# Redesigning a minibinder against a GAD-like domain protein

The surface covered by this binder, on a GAD-like domain protein from Ruegeria meonggei, had two adjoining parts. One was the target's N-terminal loop and the helix that followed it. The other, much later in the chain, was a strand and short loop leading into a helix with both hydrophobic and basic side chains. The 63-residue minibinder met this surface with its second and third helices and the loop between them.

Target sequence: MTRKFAFDAFIKTLPKDGPGDALSDGMLEKYGGVVPADLTQHWQAHGLGSYGNRALWFIDPDKIIEEIRRFEGAETAIPFARTALGMVFSLVEEGVVMTFPQSNLTEFSSPNLNVWGFGYFRSPDKNRGILSLDIAEKLEPRLGPVDKDTCYGLKTALALGGGDAPEDYAVVNLAVYLDILASVHAET

Starting binder sequence: MMTKKEMYDEIYNYQKRKKGFKDGLPPEYIKALEKLLDDIYESDYEFELEEIIDLFEFEIKDL

Structure prediction before any mutation:
Amino acid sequence: MTRKFAFDAFIKTLPKDGPGDALSDGMLEKYGGVVPADLTQHWQAHGLGSYGNRALWFIDPDKIIEEIRRFEGAETAIPFARTALGMVFSLVEEGVVMTFPQSNLTEFSSPNLNVWGFGYFRSPDKNRGILSLDIAEKLEPRLGPVDKDTCYGLKTALALGGGDAPEDYAVVNLAVYLDILASVHAET
Amino acid sequence: MMTKKEMYDEIYNYQKRKKGFKDGLPPEYIKALEKLLDDIYESDYEFELEEIIDLFEFEIKDL
């Protein structure tokens, strides 16, 4: 009945980075009954914050929902997590989707949060790719860590001819980054 | 949850029928199913049959 979120049960390979941050005022009221109870129970038990040395972040959907919904295939999305590189996991009717902001691409991930959590995060081999750890580990020594509001983003959008080498990244504000990319994609 | 063997047979036969594998599942699918069920049954988490079907689809999507 009060079944534990599978992500929380298998997090040995992606440990929580700290005690977590308090939820935003009204977050539970706004999203209770809209998102699966697994997620709201996770919020209440663990707060918002990062896992796996800042590789994965649980976030307040309100911070980026307006931006995410401007990406192709994400029009009804409720974002709930994101990677250090600004790839966003969202809930839709069909389950969990992944939005890749540079590509304006939203792909199906999993039919629900338990498949998402167990499927990606029970094994180091599975989580390294989806979290882009090879890239993130190269960037952190030069750029410093990301935080709750920032990601490693490309200085020039790929759609505008930018490169994606390590030197092309900077620490950027996540919501601003998404807003800019959504605007670029709308003009192309 | 049913035993590991019972679960294996359920998912094996479901996927064989769904995908049309007349001679049984390919070796890489069998390997993936065995590993998935080992991971599930070593955990304390109880999945429903439909969830394990979905997890197997997740495991084989790139094969």

All structures and binding effects here were model predictions, and experiments might show something different. Each design was built on the baseline, meaning the best design up to that point, and compared with it.

## L36F, Y45K and E51Q

In the starting binder, L36 on helix 2 grazed the target's F118 and R122, while E51 on helix 3 formed a salt bridge with the target's R3. The loop residue Y45 lay along target residues R3 through A6 and hydrogen-bonded to R3 and N114.

The variant carrying L36F, Y45K and E51Q was predicted to bind far worse. It could not be placed reliably on the target. Trading an aromatic ring for a positive charge near R3 and K4, while neutralizing E51, plausibly hurt, but the replacements could not be judged separately.

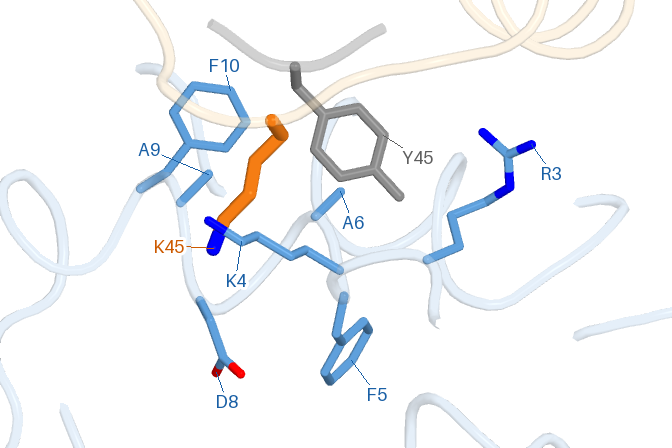
Y45K is shown with target residues R3 to A6 and D8 to F10, with the old side chain gray, the new one orange and the target's residues blue. These views use one predicted model apiece and draw its polar contacts as dashes; some don't hold up in repeat predictions, and the text doesn't count them.

## D62L

The binder's D62, near the end of helix 3, had no lasting contact with the target. With leucine there, the outcome was a binder modelled as looser than the baseline.

L62 rested against the target's K126, and the binder's F47 picked up a contact with the target's A6. These added contacts did not explain the decline.

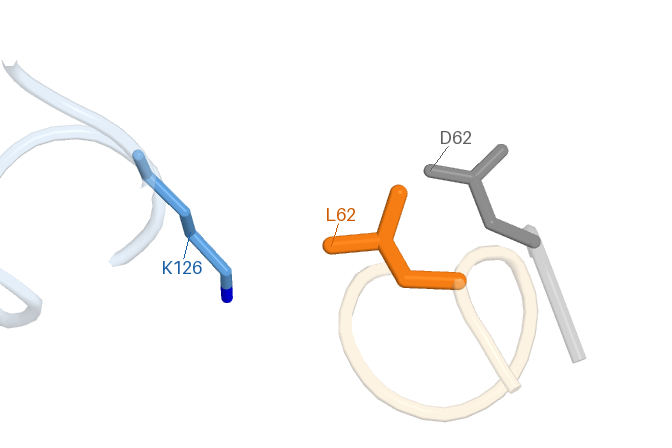
D62L is shown beside the target's K126.

## I40V

The binder's I40, on helix 2, sat against the target's F118. Under I40V, predicted affinity held about steady.

Valine still reached F118, suggesting that a slightly shorter branched hydrophobic side chain could do the same job. With no clear gain, the baseline kept isoleucine.

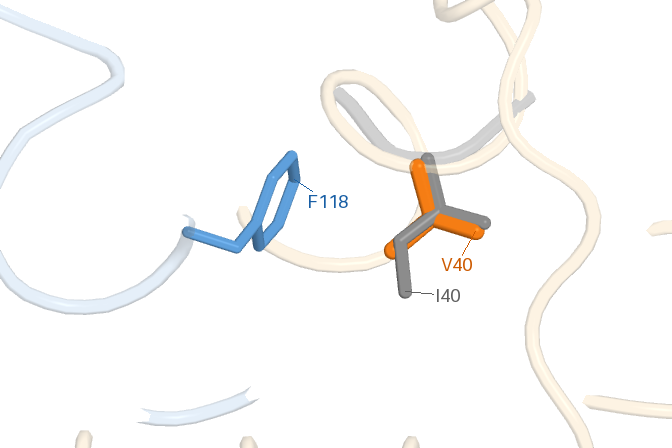
I40V is shown beside the target's F118.

## D39W

The binder's D39, also on helix 2, lay against the target's R122 and formed a salt bridge with it. With tryptophan in its place, the baseline was expected to remain the better binder.

W39 touched F118 and R122, and the binder's F47 reached the target's A6, but the salt bridge was gone. Farther away, the target's R3 lost its backbone hydrogen bond with the binder's E46 and its salt bridge with E51. The extra hydrophobic surface apparently did not repay these polar losses.

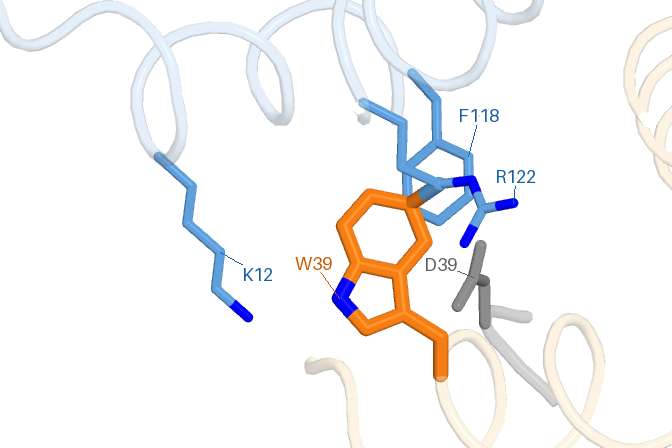
D39W is shown with the target's K12, F118 and R122.

## L55A

The binder's L55 projected from helix 3 onto the target's V115 and F118. Predicted binding under L55A was impaired.

No dependable bound arrangement emerged. Alanine suits a helix well, so the likelier problem was that its methyl group could not cover the hydrophobic patch as leucine had.

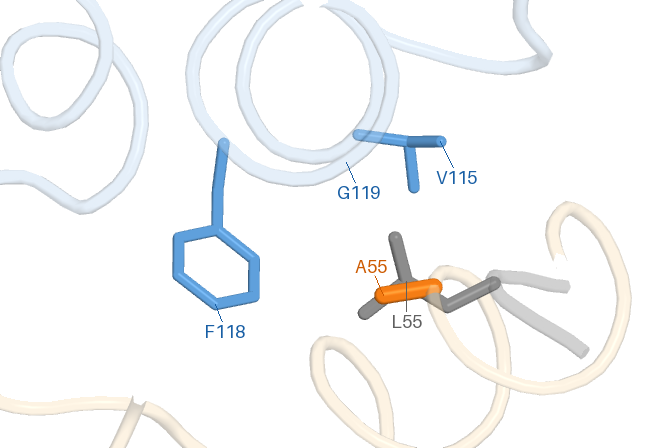
L55A is shown with the target's V115, F118 and G119.

## L36W

Here the binder's L36, which only brushed the target's F118 and R122, became tryptophan. The L36W variant was predicted to bind worse.

Despite its size, W36 made only the same glancing contact. The added bulk seemed to buy no useful interface, although the contacts did not show why the design lost ground.

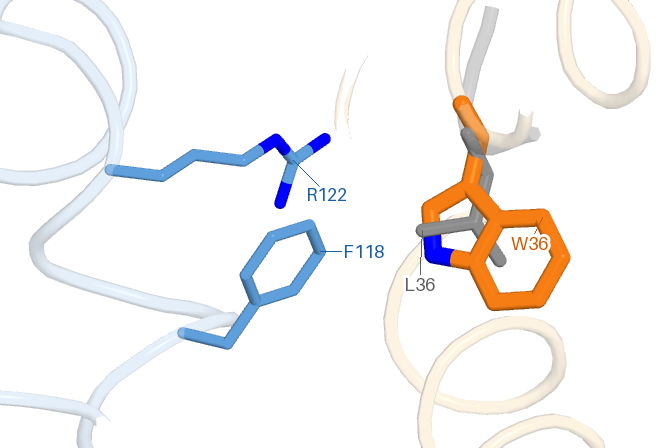
L36W is shown with the target's F118 and R122.

## S43D, Y45D and D54N

In the binder's loop, S43 had no persistent partner, whereas Y45 covered the target's N-terminal segment. D54 on helix 3 touched the target's P111. Replacing all three gave a binder predicted to be looser than the baseline.

N54 still met P111, and D43 skimmed the target's F10. D45 lost the tyrosine's contacts and merely grazed F118. That loss was a reasonable suspect, since aspartate cannot supply a ring's broad surface, but it was not tested alone.

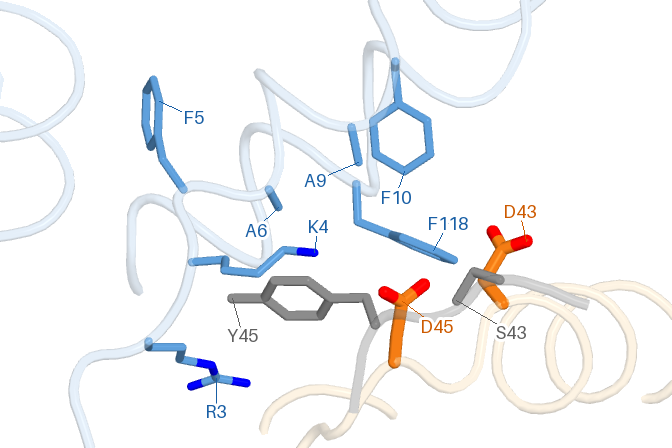
Y45D and S43D are shown with the target's R3 to A6, A9, F10 and F118.

## D39F, S43W and E59I

The binder's D39 was paired with the target's R122, E59 on helix 3 formed salt bridges with R122 and K126, and S43 had no regular contact. Under these three hydrophobic replacements, predicted affinity fell steeply.

The binder's position on the target became uncertain. Removing both acids may have left the target's basic patch without charge partners, and a tryptophan could also have crowded the loop.

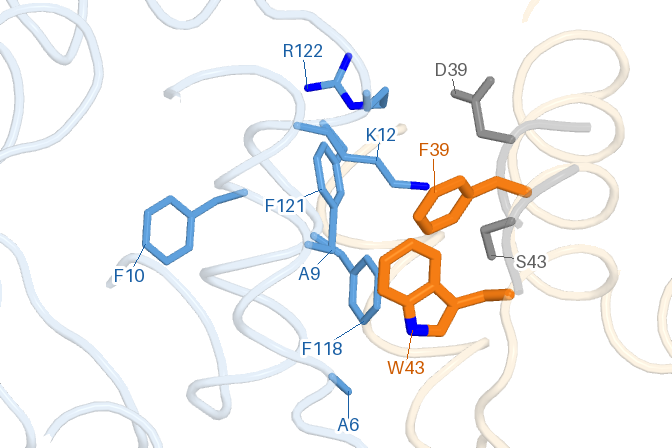
D39F and S43W are shown with target residues including F10, F118, F121 and R122.

## L55K

This design put lysine in place of the binder's L55, over the target's V115 and F118. The baseline was predicted to be the better binder by a wide margin.

There was no trustworthy model of the complex. Lysine would bring a charge onto a hydrophobic patch, close to the target's positive R122. Together with the milder loss for alanine, this suggested that the position needed both sufficient size and nonpolar character.

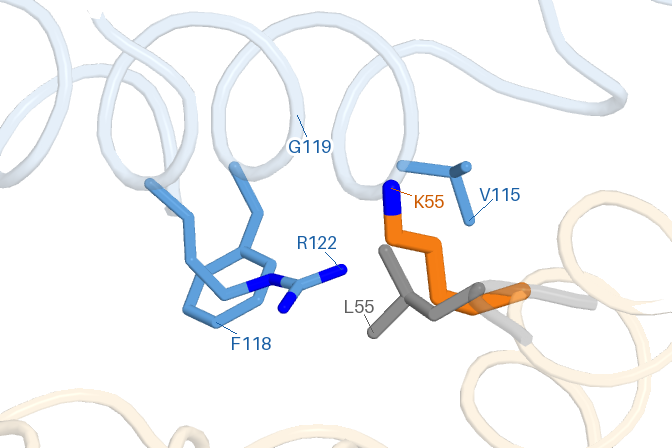
L55K is shown with the target's V115, F118, G119 and R122.

## D39P, E46L and E59R

The binder's D39 and E59 both paired with the target's R122, and E59 also with K126. The loop residue E46 made a backbone hydrogen bond with the target's R3. With proline at 39, leucine at 46 and arginine at 59, modelled binding was severely impaired.

No binding mode could be assigned with confidence. Proline could have disturbed helix 2, and arginine would face like charges on the target, but their shares of the loss were unresolved.

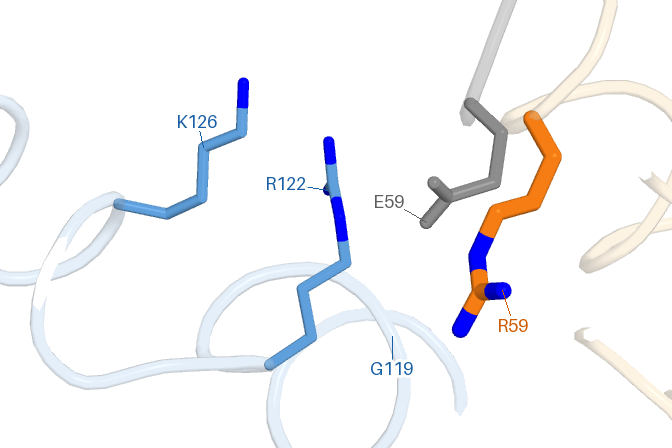
E59R is shown with the target's G119, R122 and K126.

## F58I

The binder's F58, on helix 3, lay against the target's V115, G119 and Y120. The F58I variant was predicted to bind far better, and it became the baseline.

I58 kept G119 and Y120 but gave up V115, which the binder's F47 now touched. The salt bridge between the binder's E51 and the target's R3 disappeared. Glycine leaves a helix backbone exposed, and the more compact isoleucine may have let helix 3 settle against it more comfortably than the ring had allowed.

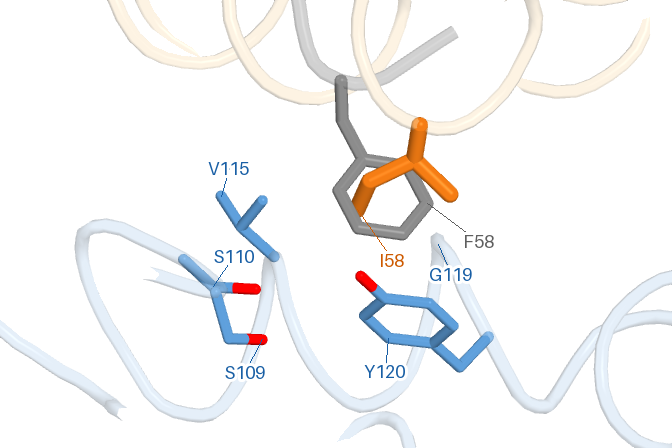
F58I is shown with the target's S109, S110, V115, G119 and Y120.

## K16R, D54A and D62L

On the baseline carrying I58, the binder's D54 touched the target's P111, while K16 on helix 1 and D62 had no stable target contacts. The three replacements produced a binder modelled as tighter than the baseline, and all were carried forward.

R16 still had no steady partner, A54 stayed on P111, and L62 met the target's K126. The binder's Y45 also gained the target's F10. Alanine favors helices and may have suited the nonpolar proline better than aspartate did, but the credit belonged to the set. D62L alone had lowered predicted binding on the starting sequence, so either its effect depended on context or the other replacements outweighed it.

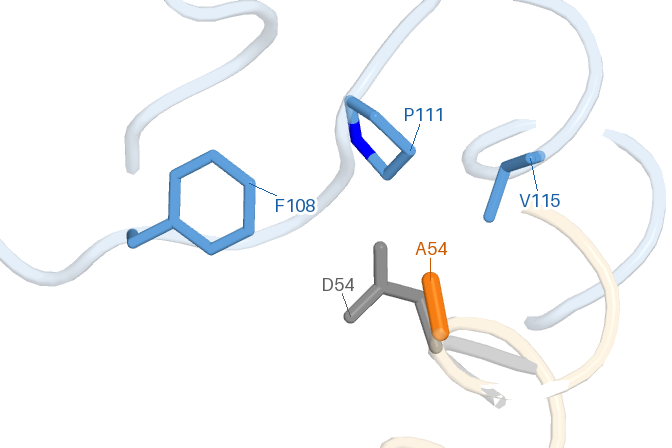
D54A is shown with the target's F108, P111 and V115.

## L55K, E59Y and L62F

Along the binder's helix 3, L55 covered the target's V115 and F118, E59 paired with R122 and K126, and L62 leaned on K126. Under these replacements, predicted affinity dropped sharply.

The variant had no credible placement. L55K had already been very costly alone and might have sufficed here, so little could be inferred about the two aromatic replacements.

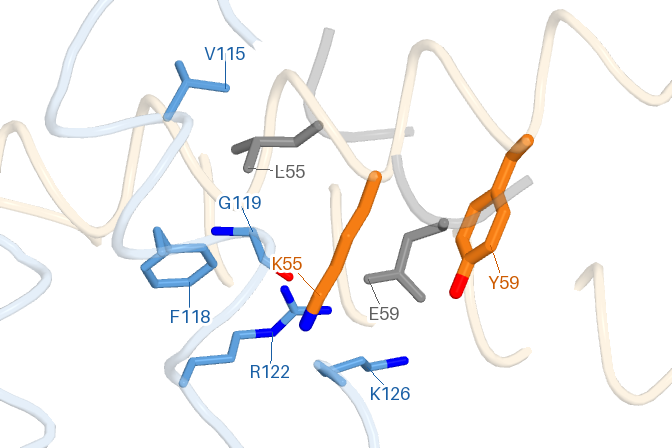
L55K and E59Y are shown with the target's V115, F118, G119, R122 and K126, with the variant laid onto the earlier design's pose.

## Y45I, E46L and E51I

By now the binder's Y45 contacted the target's R3, K4, A6, A9, F10 and F118 and hydrogen-bonded to the K4 backbone. E46 kept its backbone bond with R3, while E51 touched V115 and hydrogen-bonded to N112. With all three made aliphatic, the baseline was expected to be much the better binder.

The complex was poorly defined. Isoleucine could reproduce neither the tyrosine's reach nor the side-chain hydrogen bonding at 45 and 51, which may together have loosened this edge of the interface.

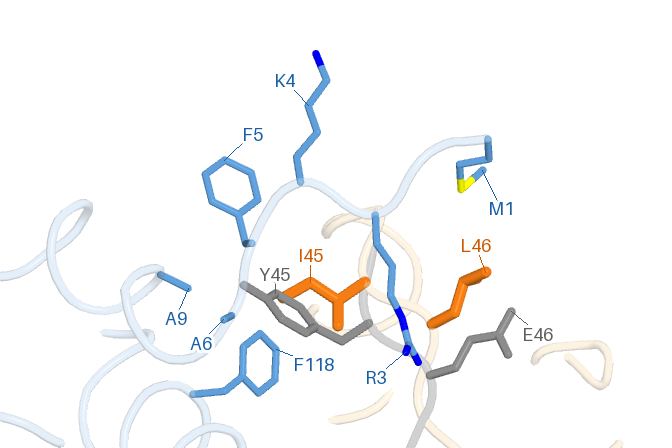
Y45I and E46L are shown with the target's M1, R3 to A6, A9 and F118.

## I40K, S43N and L55W

In the baseline, the binder's I40, S43 and L55 all converged on the target's F118, with L55 also on V115. Computed binding after these replacements was greatly impaired.

No convincing bound structure was found. A charge at 40, a larger polar group at 43 and a bulky ring at 55 could each have upset the fit around F118.

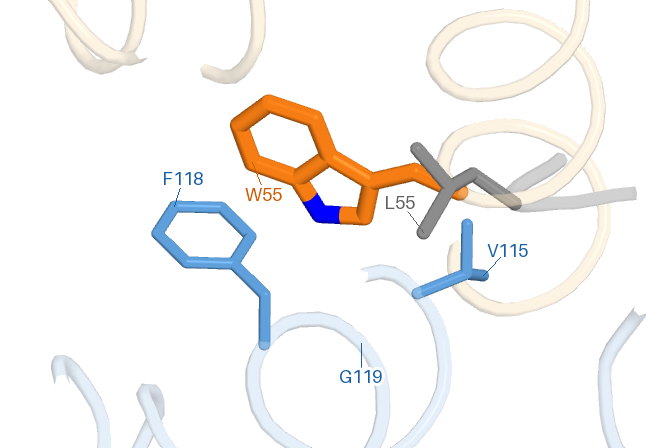
L55W is shown with the target's V115, F118 and G119.

## Y45M, F47M and K61L

The binder's Y45 spanned the target's N-terminal segment and F118, and F47, in the same loop, rested on N114, V115 and F118. K61 lightly touched the target's F108 and Y120. The variant with two methionines and a leucine was predicted to bind far worse.

M45 retained K4, A6 and F118 but no hydrogen bond, M47 kept only F118, and L61 just brushed Y120. The shrunken footprint suggested that flexible methionines were poor substitutes for the rings, though K61L could have contributed.

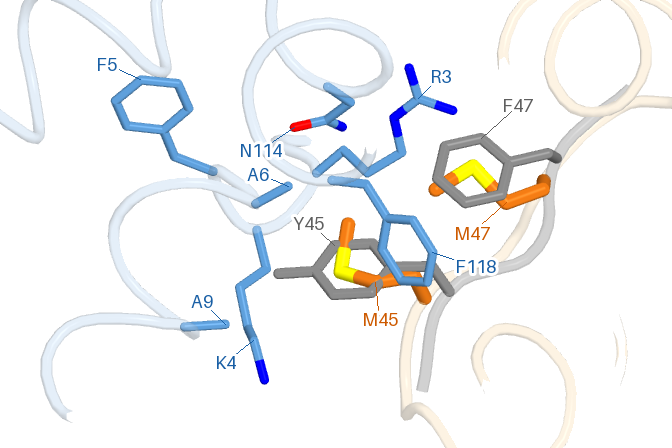
Y45M and F47M are shown with the target's R3 to A6, A9, N114 and F118.

## D39F, F47Q and I58F

The binder's D39 touched the target's F118 and paired with R122, F47 covered N114, V115 and F118, and I58 met G119 and Y120. Replacing them gave a binder expected to be far looser than the baseline.

Its placement could not be trusted. The design removed a salt bridge, put a polar amide on the hydrophobic patch and reversed the earlier F58I replacement, so several causes were plausible.

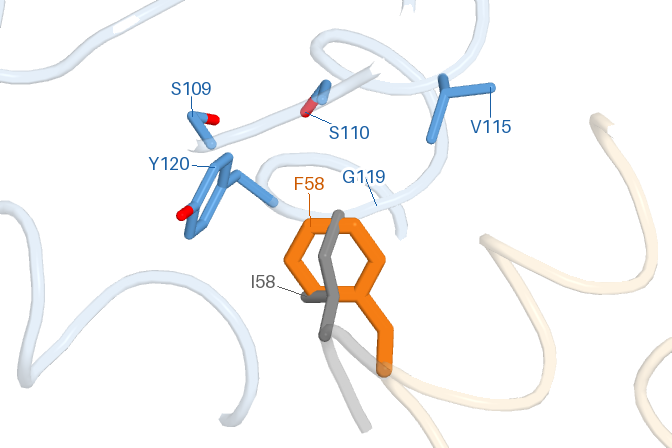
I58F is shown with the target's S109, S110, V115, G119 and Y120.

## The best design and what the predictions favored

The best design carried K16R, D54A, F58I and D62L. It was predicted to bind far better than the starting binder, and its interface was modelled with confidence.

Final binder sequence: MMTKKEMYDEIYNYQRRKKGFKDGLPPEYIKALEKLLDDIYESDYEFELEEIIALFEIEIKLL

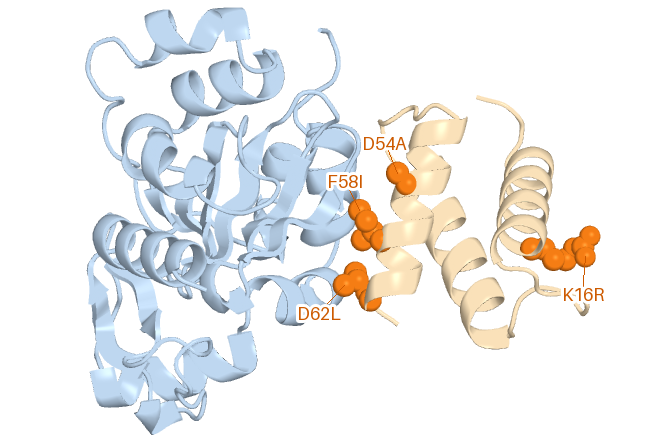
The whole final complex is shown with the target pale blue, the binder pale orange and the side chains that differ from the start as orange spheres.

The predictions favored well-fitted hydrophobic side chains around the target's V115, F118 and G119. Single replacements gave the clearest evidence: leucine over alanine or lysine at binder position 55, isoleucine over phenylalanine at 58, and either isoleucine or valine at 40.

Around that center, they favored acids at binder positions 39 and 59, facing the target's R122 and K126. They also favored aromatic rings at 45 and 47, with Y45 covering and hydrogen-bonding to the target's N-terminal segment and E51 bonding to its N112. Apart from D39, these preferences rested on combined replacements, as did the support for A54, L62 and R16.

The changes to avoid were charge on the hydrophobic patch, loss of the acids or loop rings, and tryptophan at 36 or 39. In these models, the target rewarded close fit and matched charges more than added bulk.